Side-chain edits in a nanobody against an Armillaria DUF5648 protein

The target was a DUF5648 domain-containing protein from Armillaria.

Target sequence: MNELANGHWQPEGTAGIVFDHAALSTVPLYAFNHTASASIPKDWYYTTSVSNKATWDKNKNYVDRGVYACMFSNAACGSLPFYTLWDLVHQVHLFTADESECKSVTSVNGGYIEMDIAGYILLLP

Starting nanobody, numbered sequentially along the chain: DVQLVESGGGLVQPGGSLRLSCAASGDSISDYIVGWYRQAPGKQRELVATIYSDGSTSYADSVKGRFTISRDNAKNTVYLQMNSLRPEDTAVYYCNAFYFEGGPPQDRYWGQGTLVTVSS

Predicted structure:
């Protein structure tokens, strides 16, 4: 079916390996975006959590874009946490698997809040 | 829903003080994270001060020791006390509130802004 058994996906500054379909130990990665007017920056939110998806499906300001990829639901096969951060300055979400970046931006400037883990991702070498 | 109204801006000489208010209506913001932001002409908006739901605070380096953010839950209002004002503090000041409920925030509220001008 899929000629590309594994896809590459780069959410802002992070390169990693995700799956374009369910594979062993992976779950759907759901995506939402805020498609407000051109004067408001777009915002994307990603989660593998069914309970978070259910909550986000109720928010009329975000559009459910469906399953964007499959990602590990835990630290399997050498995968790393894909952290969800909140950018206090721009009021948008940021995602990173770089733990050092996560600690730096949440501790130094007070400009980001660490929220949760969206899933587990394999970083490209 | 929450509506936020900023007030207390104005013209002040360098070294002076102002107290900005962010009054909320429609719902209590006692559990919200509230931030003061500013935007000078031709510049990007910057975070100035944050007060968290537990009462802890954080400040941009440029304002530490001069500005104090505080919350009065009985009045549903957050304040920014600005002392030792400098010309570079000139900007439109905005408050922002968002509610954290065990997941990343979805909704956030902004006020209309209040102008602070520091000029001799």
């Amino acid at each position: 079916m899929n000629e590309l058994a594994n896809g590459h996906w780069q959410p802002e500054g992070t390169a990693g390996i995700v799956f374009d379909h369910a594979a062993l130990s992976t779950v759907p990665l759901y995506a939402f975006n805020h498609t407000a007017s051109a004067s408001i920056p777009k915002d994307w939110y990603y989660t593998t959590s069914v309970s978070n998806k259910a909550t986000w499906d109720k928010n009329k300001n975000y559009v459910d874009r469906g399953v964007y990829a499959c990602m590990f639901s835990n630290a399997a096969c050498g995968s790393l946490p894909f952290y969800t951060l909140w950018d206090l300055v721009h009021q948008v979400h940021l995602f990173t698997a770089d733990e050092s970046e996560c600690k730096s931006v949440t501790s130094v400037n007070g400009g980001y809040i660490e929220m949760d883990i969206a899933g587990y991702i394999l970083l490209l070498p | 829903d929450v509506q936020l109204v900023e007030s207390g801006g104005g013209l002040v000489q360098p070294g002076g003080s102002l107290r900005l208010s962010c009054a909320a209506s429609g719902d209590s913001i006692s559990d919200y994270i509230v931030g003061w932001y500013r935007q000078a002409p031709g510049k990007q908006r910057e975070l100035v001060a944050t007060i968290y739901s537990d009462g802890s605070t954080s400040y941009a380096d440029s304002v530490k020791g001069r500005f104090t953010i505080s919350r009065d839950n009985a009045k549903n209002t957050v304040y920014l006390q600005m002392n030792s004002l400098r010309p570079e503090d000139t900007a439109v000041y905005y408050c922002n509130a968002f509610y954290f409920e065990g997941g990343p925030p979805q909704d956030r509220y902004w006020g209309q802004g209040t102008l602070v001008t520091v000029s001799s």

Every structure described here, and every gain, loss or tie in binding, was computed rather than measured.

Introduced into the starting nanobody, which served as the first reference, p.Phe98Tyr/p.Gly103Phe was a predicted setback for binding. It added a hydroxyl to one CDR3 ring and put another ring in place of a flexible glycine. Neither the reference nor the variant had a reliable pose, so contacts could not explain the result.

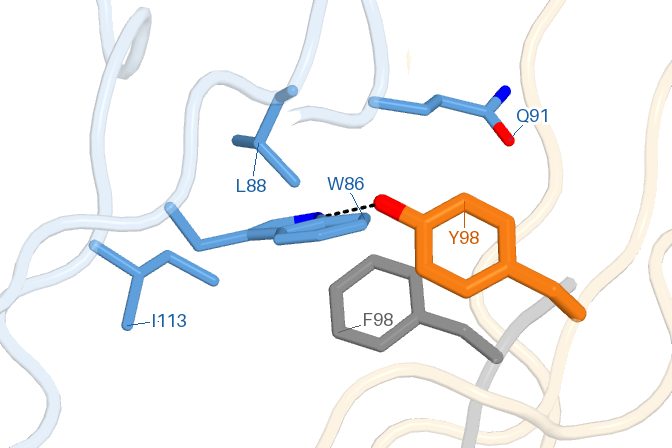
The p.Phe98Tyr edit near target Trp86, Leu88, Gln91 and Ile113, with the old side chain gray, the new one orange and target residues blue. These views use one predicted model apiece and draw its polar contacts as dashes; the text follows the consensus of the predictions, so the two can differ.

Taken alone, p.Phe98Asn gave a design expected to bind less tightly than the reference. A small polar amide replaced the CDR3 ring. The pose remained uncertain, but the result suggested that the ring's size or hydrophobicity was useful.

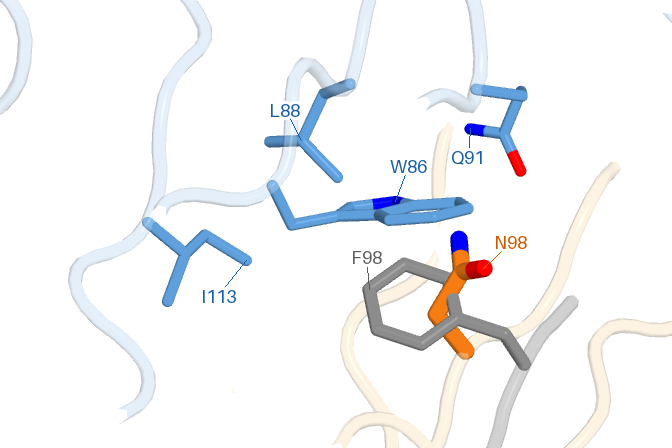
The p.Phe98Asn edit near target Trp86, Leu88, Gln91 and Ile113.

In the p.Ile33Asp design, the binder's modelled hold on the target was weaker. This CDR1 edit exchanged a branched hydrocarbon for a negative charge. With no dependable placement before or after, the cause stayed unclear.

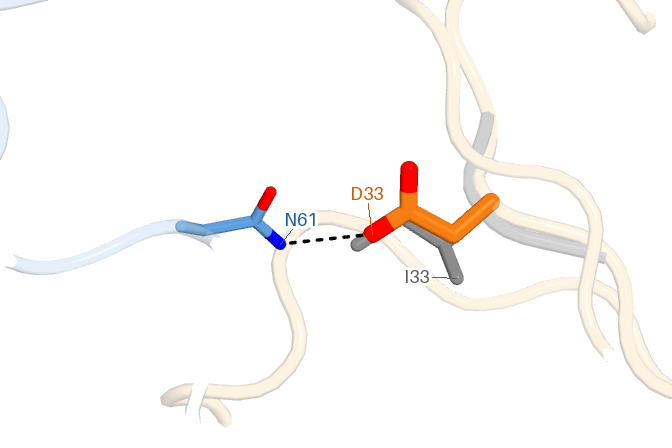
The p.Ile33Asp edit near target Asn61, with the old binder laid onto the new pose.

The pair p.Phe98Asp/p.Phe100Leu seemed to diminish predicted affinity. Two CDR3 rings gave way to an acid and an aliphatic side chain. No trustworthy pose emerged, and the effects of the two edits could not be separated.

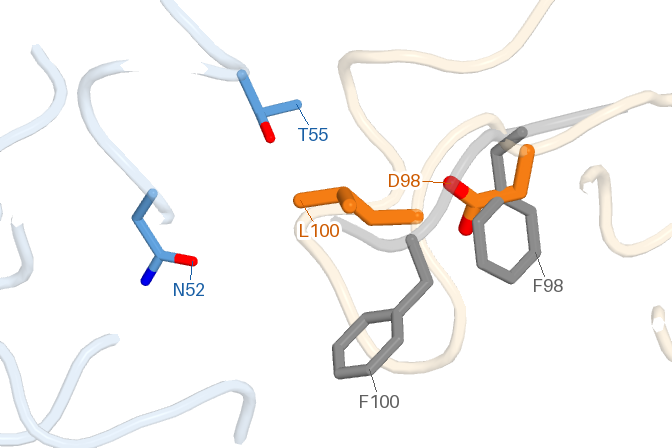
The p.Phe98Asp/p.Phe100Leu edits near target Asn52 and Thr55, with the old binder laid onto the new pose.

Introducing p.Phe98Glu/p.Arg108Thr was predicted to lower binding. Together the edits made CDR3 more negative, adding an acid and removing a base. Again the binder could not be placed with confidence, so no particular contact could be blamed.

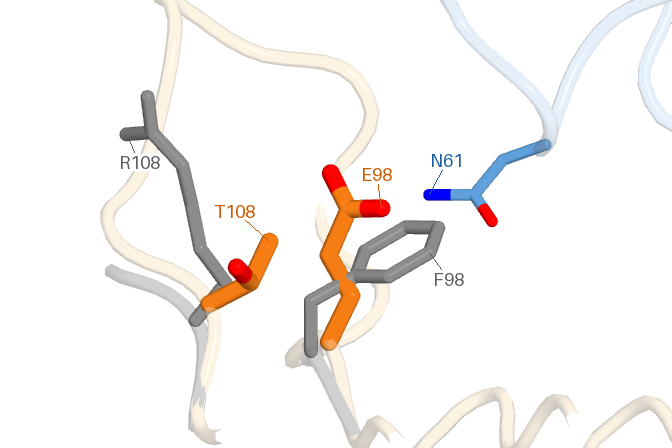
The p.Phe98Glu/p.Arg108Thr edits near target Asn61, with the old binder laid onto the new pose.

Made in the same reference, p.Gly103Ala was a setback for computed binding. Even a methyl group restricts the backbone angles open to glycine. CDR3 may have needed that freedom here, although the unsettled poses could not confirm it.

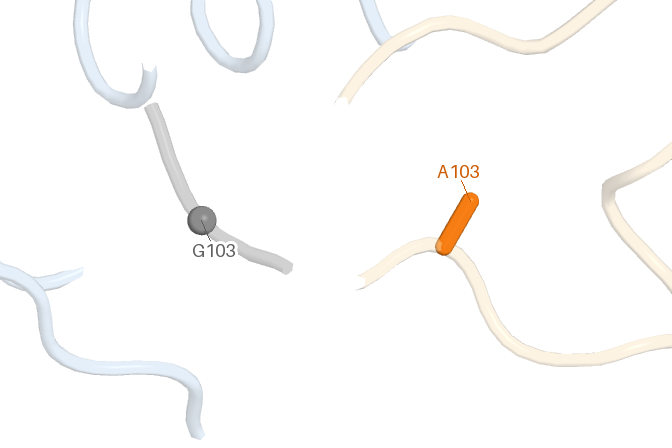
The p.Gly103Ala edit, with the old binder laid onto the new pose and no target residue close enough to draw.

On its own, p.Asp107Phe gave a design expected to bind about as tightly as the reference. Trading this CDR3 acid for a ring left the pose unresolved, so extra hydrophobic surface brought no evident benefit here. The starting sequence remained the reference.

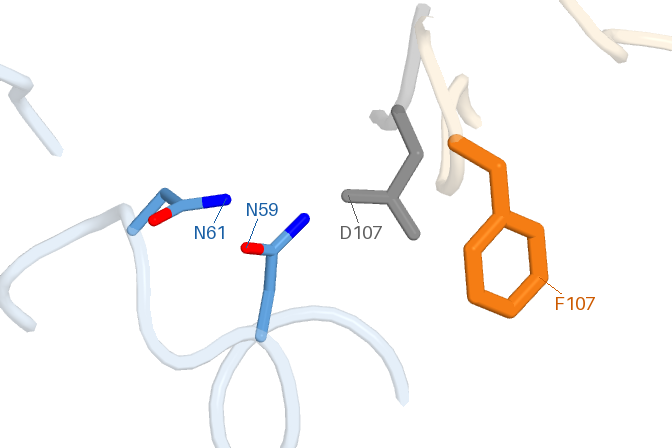
The p.Asp107Phe edit near target Asn59 and Asn61.

In the p.Pro104Phe design, the predicted hold on the target was stronger. With proline at this CDR3 position the binder had lacked a credible pose. Now it had one, with Phe104 resting against Trp56 in a target helix and against the target's loop residues Asn59 and Tyr62. A hydrophobic side chain reaching this largely aromatic patch plausibly anchored CDR3, and removing proline's backbone constraint may also have helped. This design became the reference.

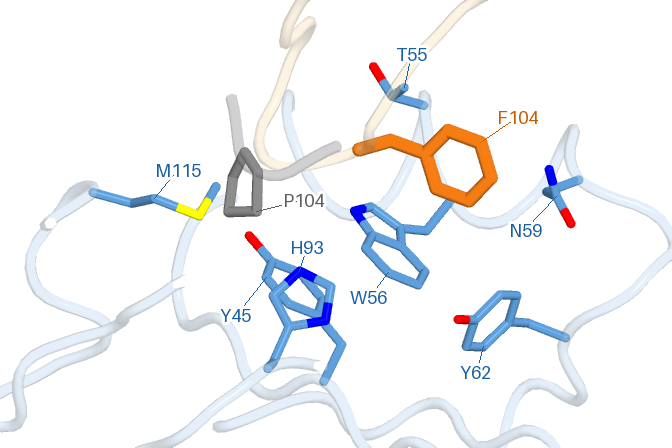
The p.Pro104Phe edit among target residues including Trp56, Asn59 and Tyr62.

The edit p.Phe98Gly seemed to diminish modelled affinity greatly. In the reference, the binder's Phe98 lay against Leu88 in a target loop. Glycine left no side chain to cover that leucine, and the pose became unreliable. As with the earlier asparagine, the loss suggested that position 98 needed nonpolar bulk.

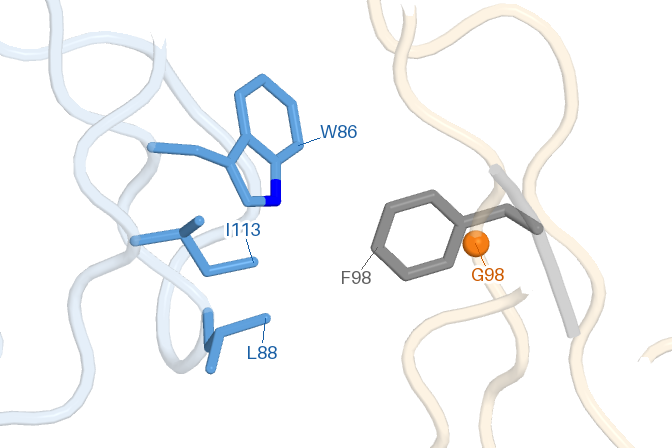
The p.Phe98Gly edit near target Trp86, Leu88 and Ile113.

Introducing p.Phe100Trp/p.Gly102Leu was predicted to lower binding sharply. The binder's Phe100 had packed against Trp86, Ile113 and Met115, a hydrophobic surface on the target's strands, while the backbone of its Gly102 had hydrogen-bonded to target Trp56. Both CDR3 edits added bulk, and no convincing pose survived. Crowding was a possible cause, but either edit could have been responsible.

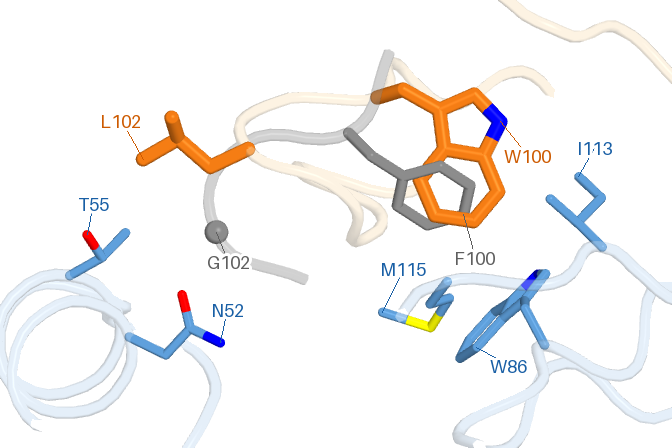
The p.Phe100Trp/p.Gly102Leu edits near target Asn52, Thr55, Trp86, Ile113 and Met115.

Introduced into this binder, p.Phe98Ile/p.Phe100Tyr was a large predicted setback. The original rings had covered target Leu88 and the surface around Trp86, and without them the binder could no longer be placed reliably. Isoleucine is hydrophobic but lacks a flat face, and tyrosine brings a hydroxyl that is costly to bury without a partner. Either mismatch might have mattered.

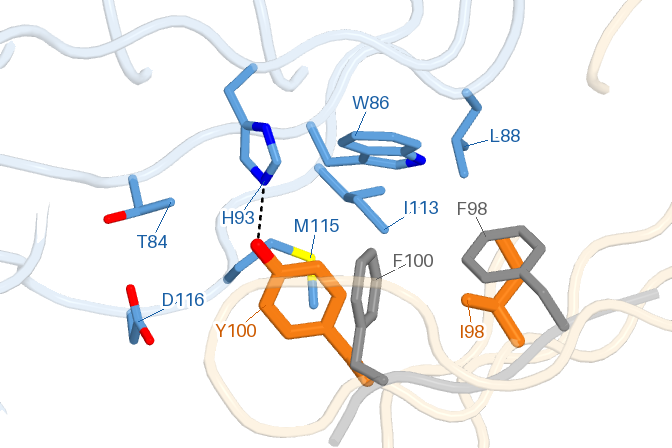
The p.Phe98Ile/p.Phe100Tyr edits among target residues including Trp86, Leu88, Ile113 and Met115.

Taken alone, p.Gly102Asn gave a design expected to bind more tightly than the reference. Asn102 kept glycine's backbone hydrogen bond to target Trp56, while also packing against Asn52 and Thr55 in the target helix and hydrogen-bonding to Thr55. A small amide apparently suited this polar surface, offering a bond that neither glycine nor the earlier leucine could make with a side chain. Elsewhere, the binder's Tyr37 gained packing on target Leu88, its Phe98 reached target Trp86, and its Tyr59 formed a backbone hydrogen bond with target Asn109. This design became the reference.

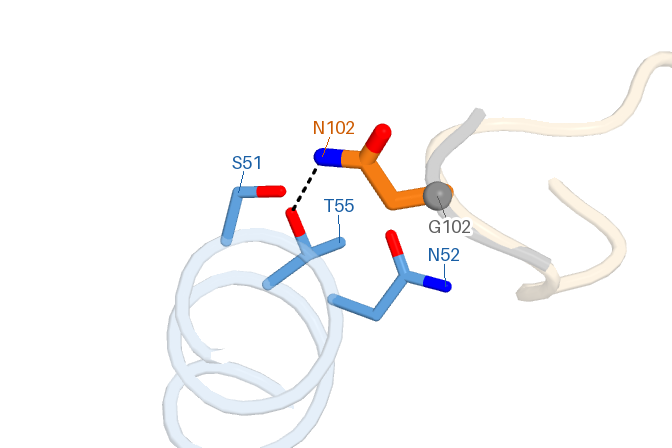
The p.Gly102Asn edit near target Ser51, Asn52 and Thr55.

In the p.Tyr52Phe/p.Phe104Leu design, the computed hold on the target was stronger. The binder's Phe52, in CDR2, packed against target Ile113 as the tyrosine had, and Leu104 met the same Trp56, Asn59 and Tyr62 as the ring before it. Position 104 therefore did not appear to require an aromatic side chain. The binder's Asp61 gained a hydrogen bond to target Asn109, while its Tyr59 lost the backbone bond to that residue. Packing of binder Tyr37 on target Leu88 and of binder Trp110 on target Gln91 also disappeared. These mixed changes did not clearly explain the gain, and neither edit could be credited alone. Both were carried forward in the new reference.

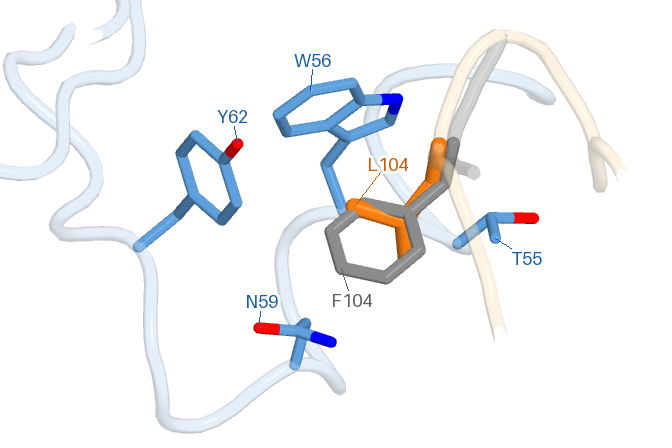
The p.Phe104Leu edit near target Thr55, Trp56, Asn59 and Tyr62.

The pair p.Leu104Trp/p.Pro105Leu seemed to diminish predicted affinity severely. The binder's Leu104 had occupied the patch around target Tyr62, and its Pro105 had touched both Trp56 and Trp86, bridging the target's helix and strand surfaces. After the edits the pose was no longer dependable. Tryptophan may have been too large where phenylalanine and leucine fitted, or the loop may have lost a shape held by proline.

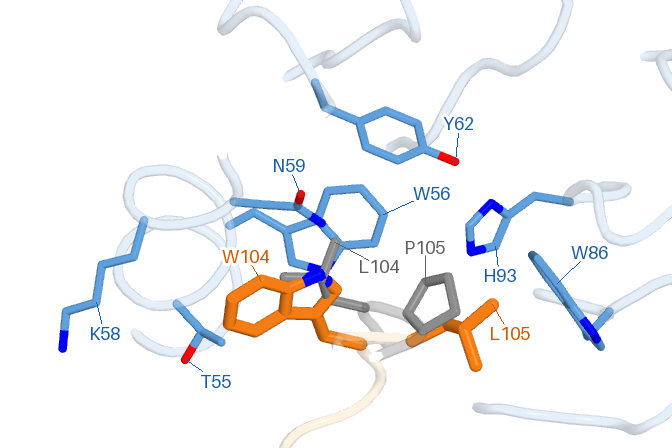
The p.Leu104Trp/p.Pro105Leu edits among target residues including Trp56, Asn59, Tyr62 and Trp86.

Introducing p.Leu104Ala was predicted to lower binding by a wide margin. Alanine still touched target Trp56 but no longer reached Asn59 or Tyr62, as leucine had. This single edit suggested that position 104 needed enough length to span the whole patch.

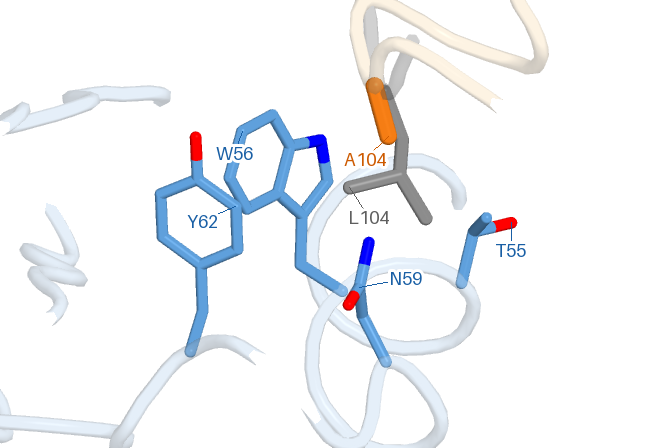
The p.Leu104Ala edit near target Thr55, Trp56, Asn59 and Tyr62.

The best design overall carried p.Tyr52Phe/p.Gly102Asn/p.Pro104Leu relative to the starting nanobody. It was predicted to bind far better than the start, with moderate confidence in the modelled interface.

Final sequence: DVQLVESGGGLVQPGGSLRLSCAASGDSISDYIVGWYRQAPGKQRELVATIFSDGSTSYADSVKGRFTISRDNAKNTVYLQMNSLRPEDTAVYYCNAFYFENGLPQDRYWGQGTLVTVSS

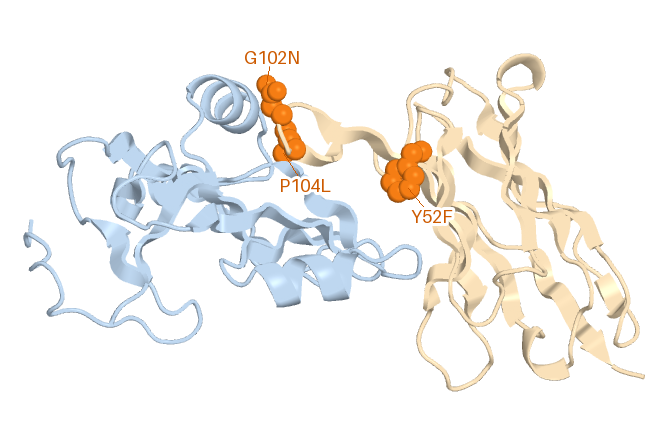
The whole final complex, with the target pale blue, the binder pale orange and the side chains that differ from the start as orange spheres.

For this target, the predictions favored a CDR3 that laid hydrophobic side chains over two neighboring surfaces. At binder position 104, leucine or phenylalanine spanned target Trp56, Asn59 and Tyr62. Phenylalanines at 98 and 100 covered target Trp86, with the former also on Leu88 and the latter on Met115, and Pro105 linked the two target tryptophans. Outside CDR3, the binder's Phe52 and Leu47 extended the nonpolar contact to target Ile113 and Leu88, respectively.

Around this core, the models favored polar partners, most clearly an asparagine at binder position 102 bonding to target Thr55. The final model also had hydrogen bonds from binder Asp61 to target Asn109, from Asn96 to target Gln91, and from Tyr37 and Arg108 to the target backbone at Leu88 and Gln91, though none was tested in isolation. Glycine was preferred at binder position 103, where the backbone bonded to target His93.

The predictions argued against a small or polar residue at binder position 98, alanine or proline at 104, a side chain at 103 and an acid at 33. Replacing Phe100 or Pro105 was also disfavored, with less certainty because those edits always came paired with another.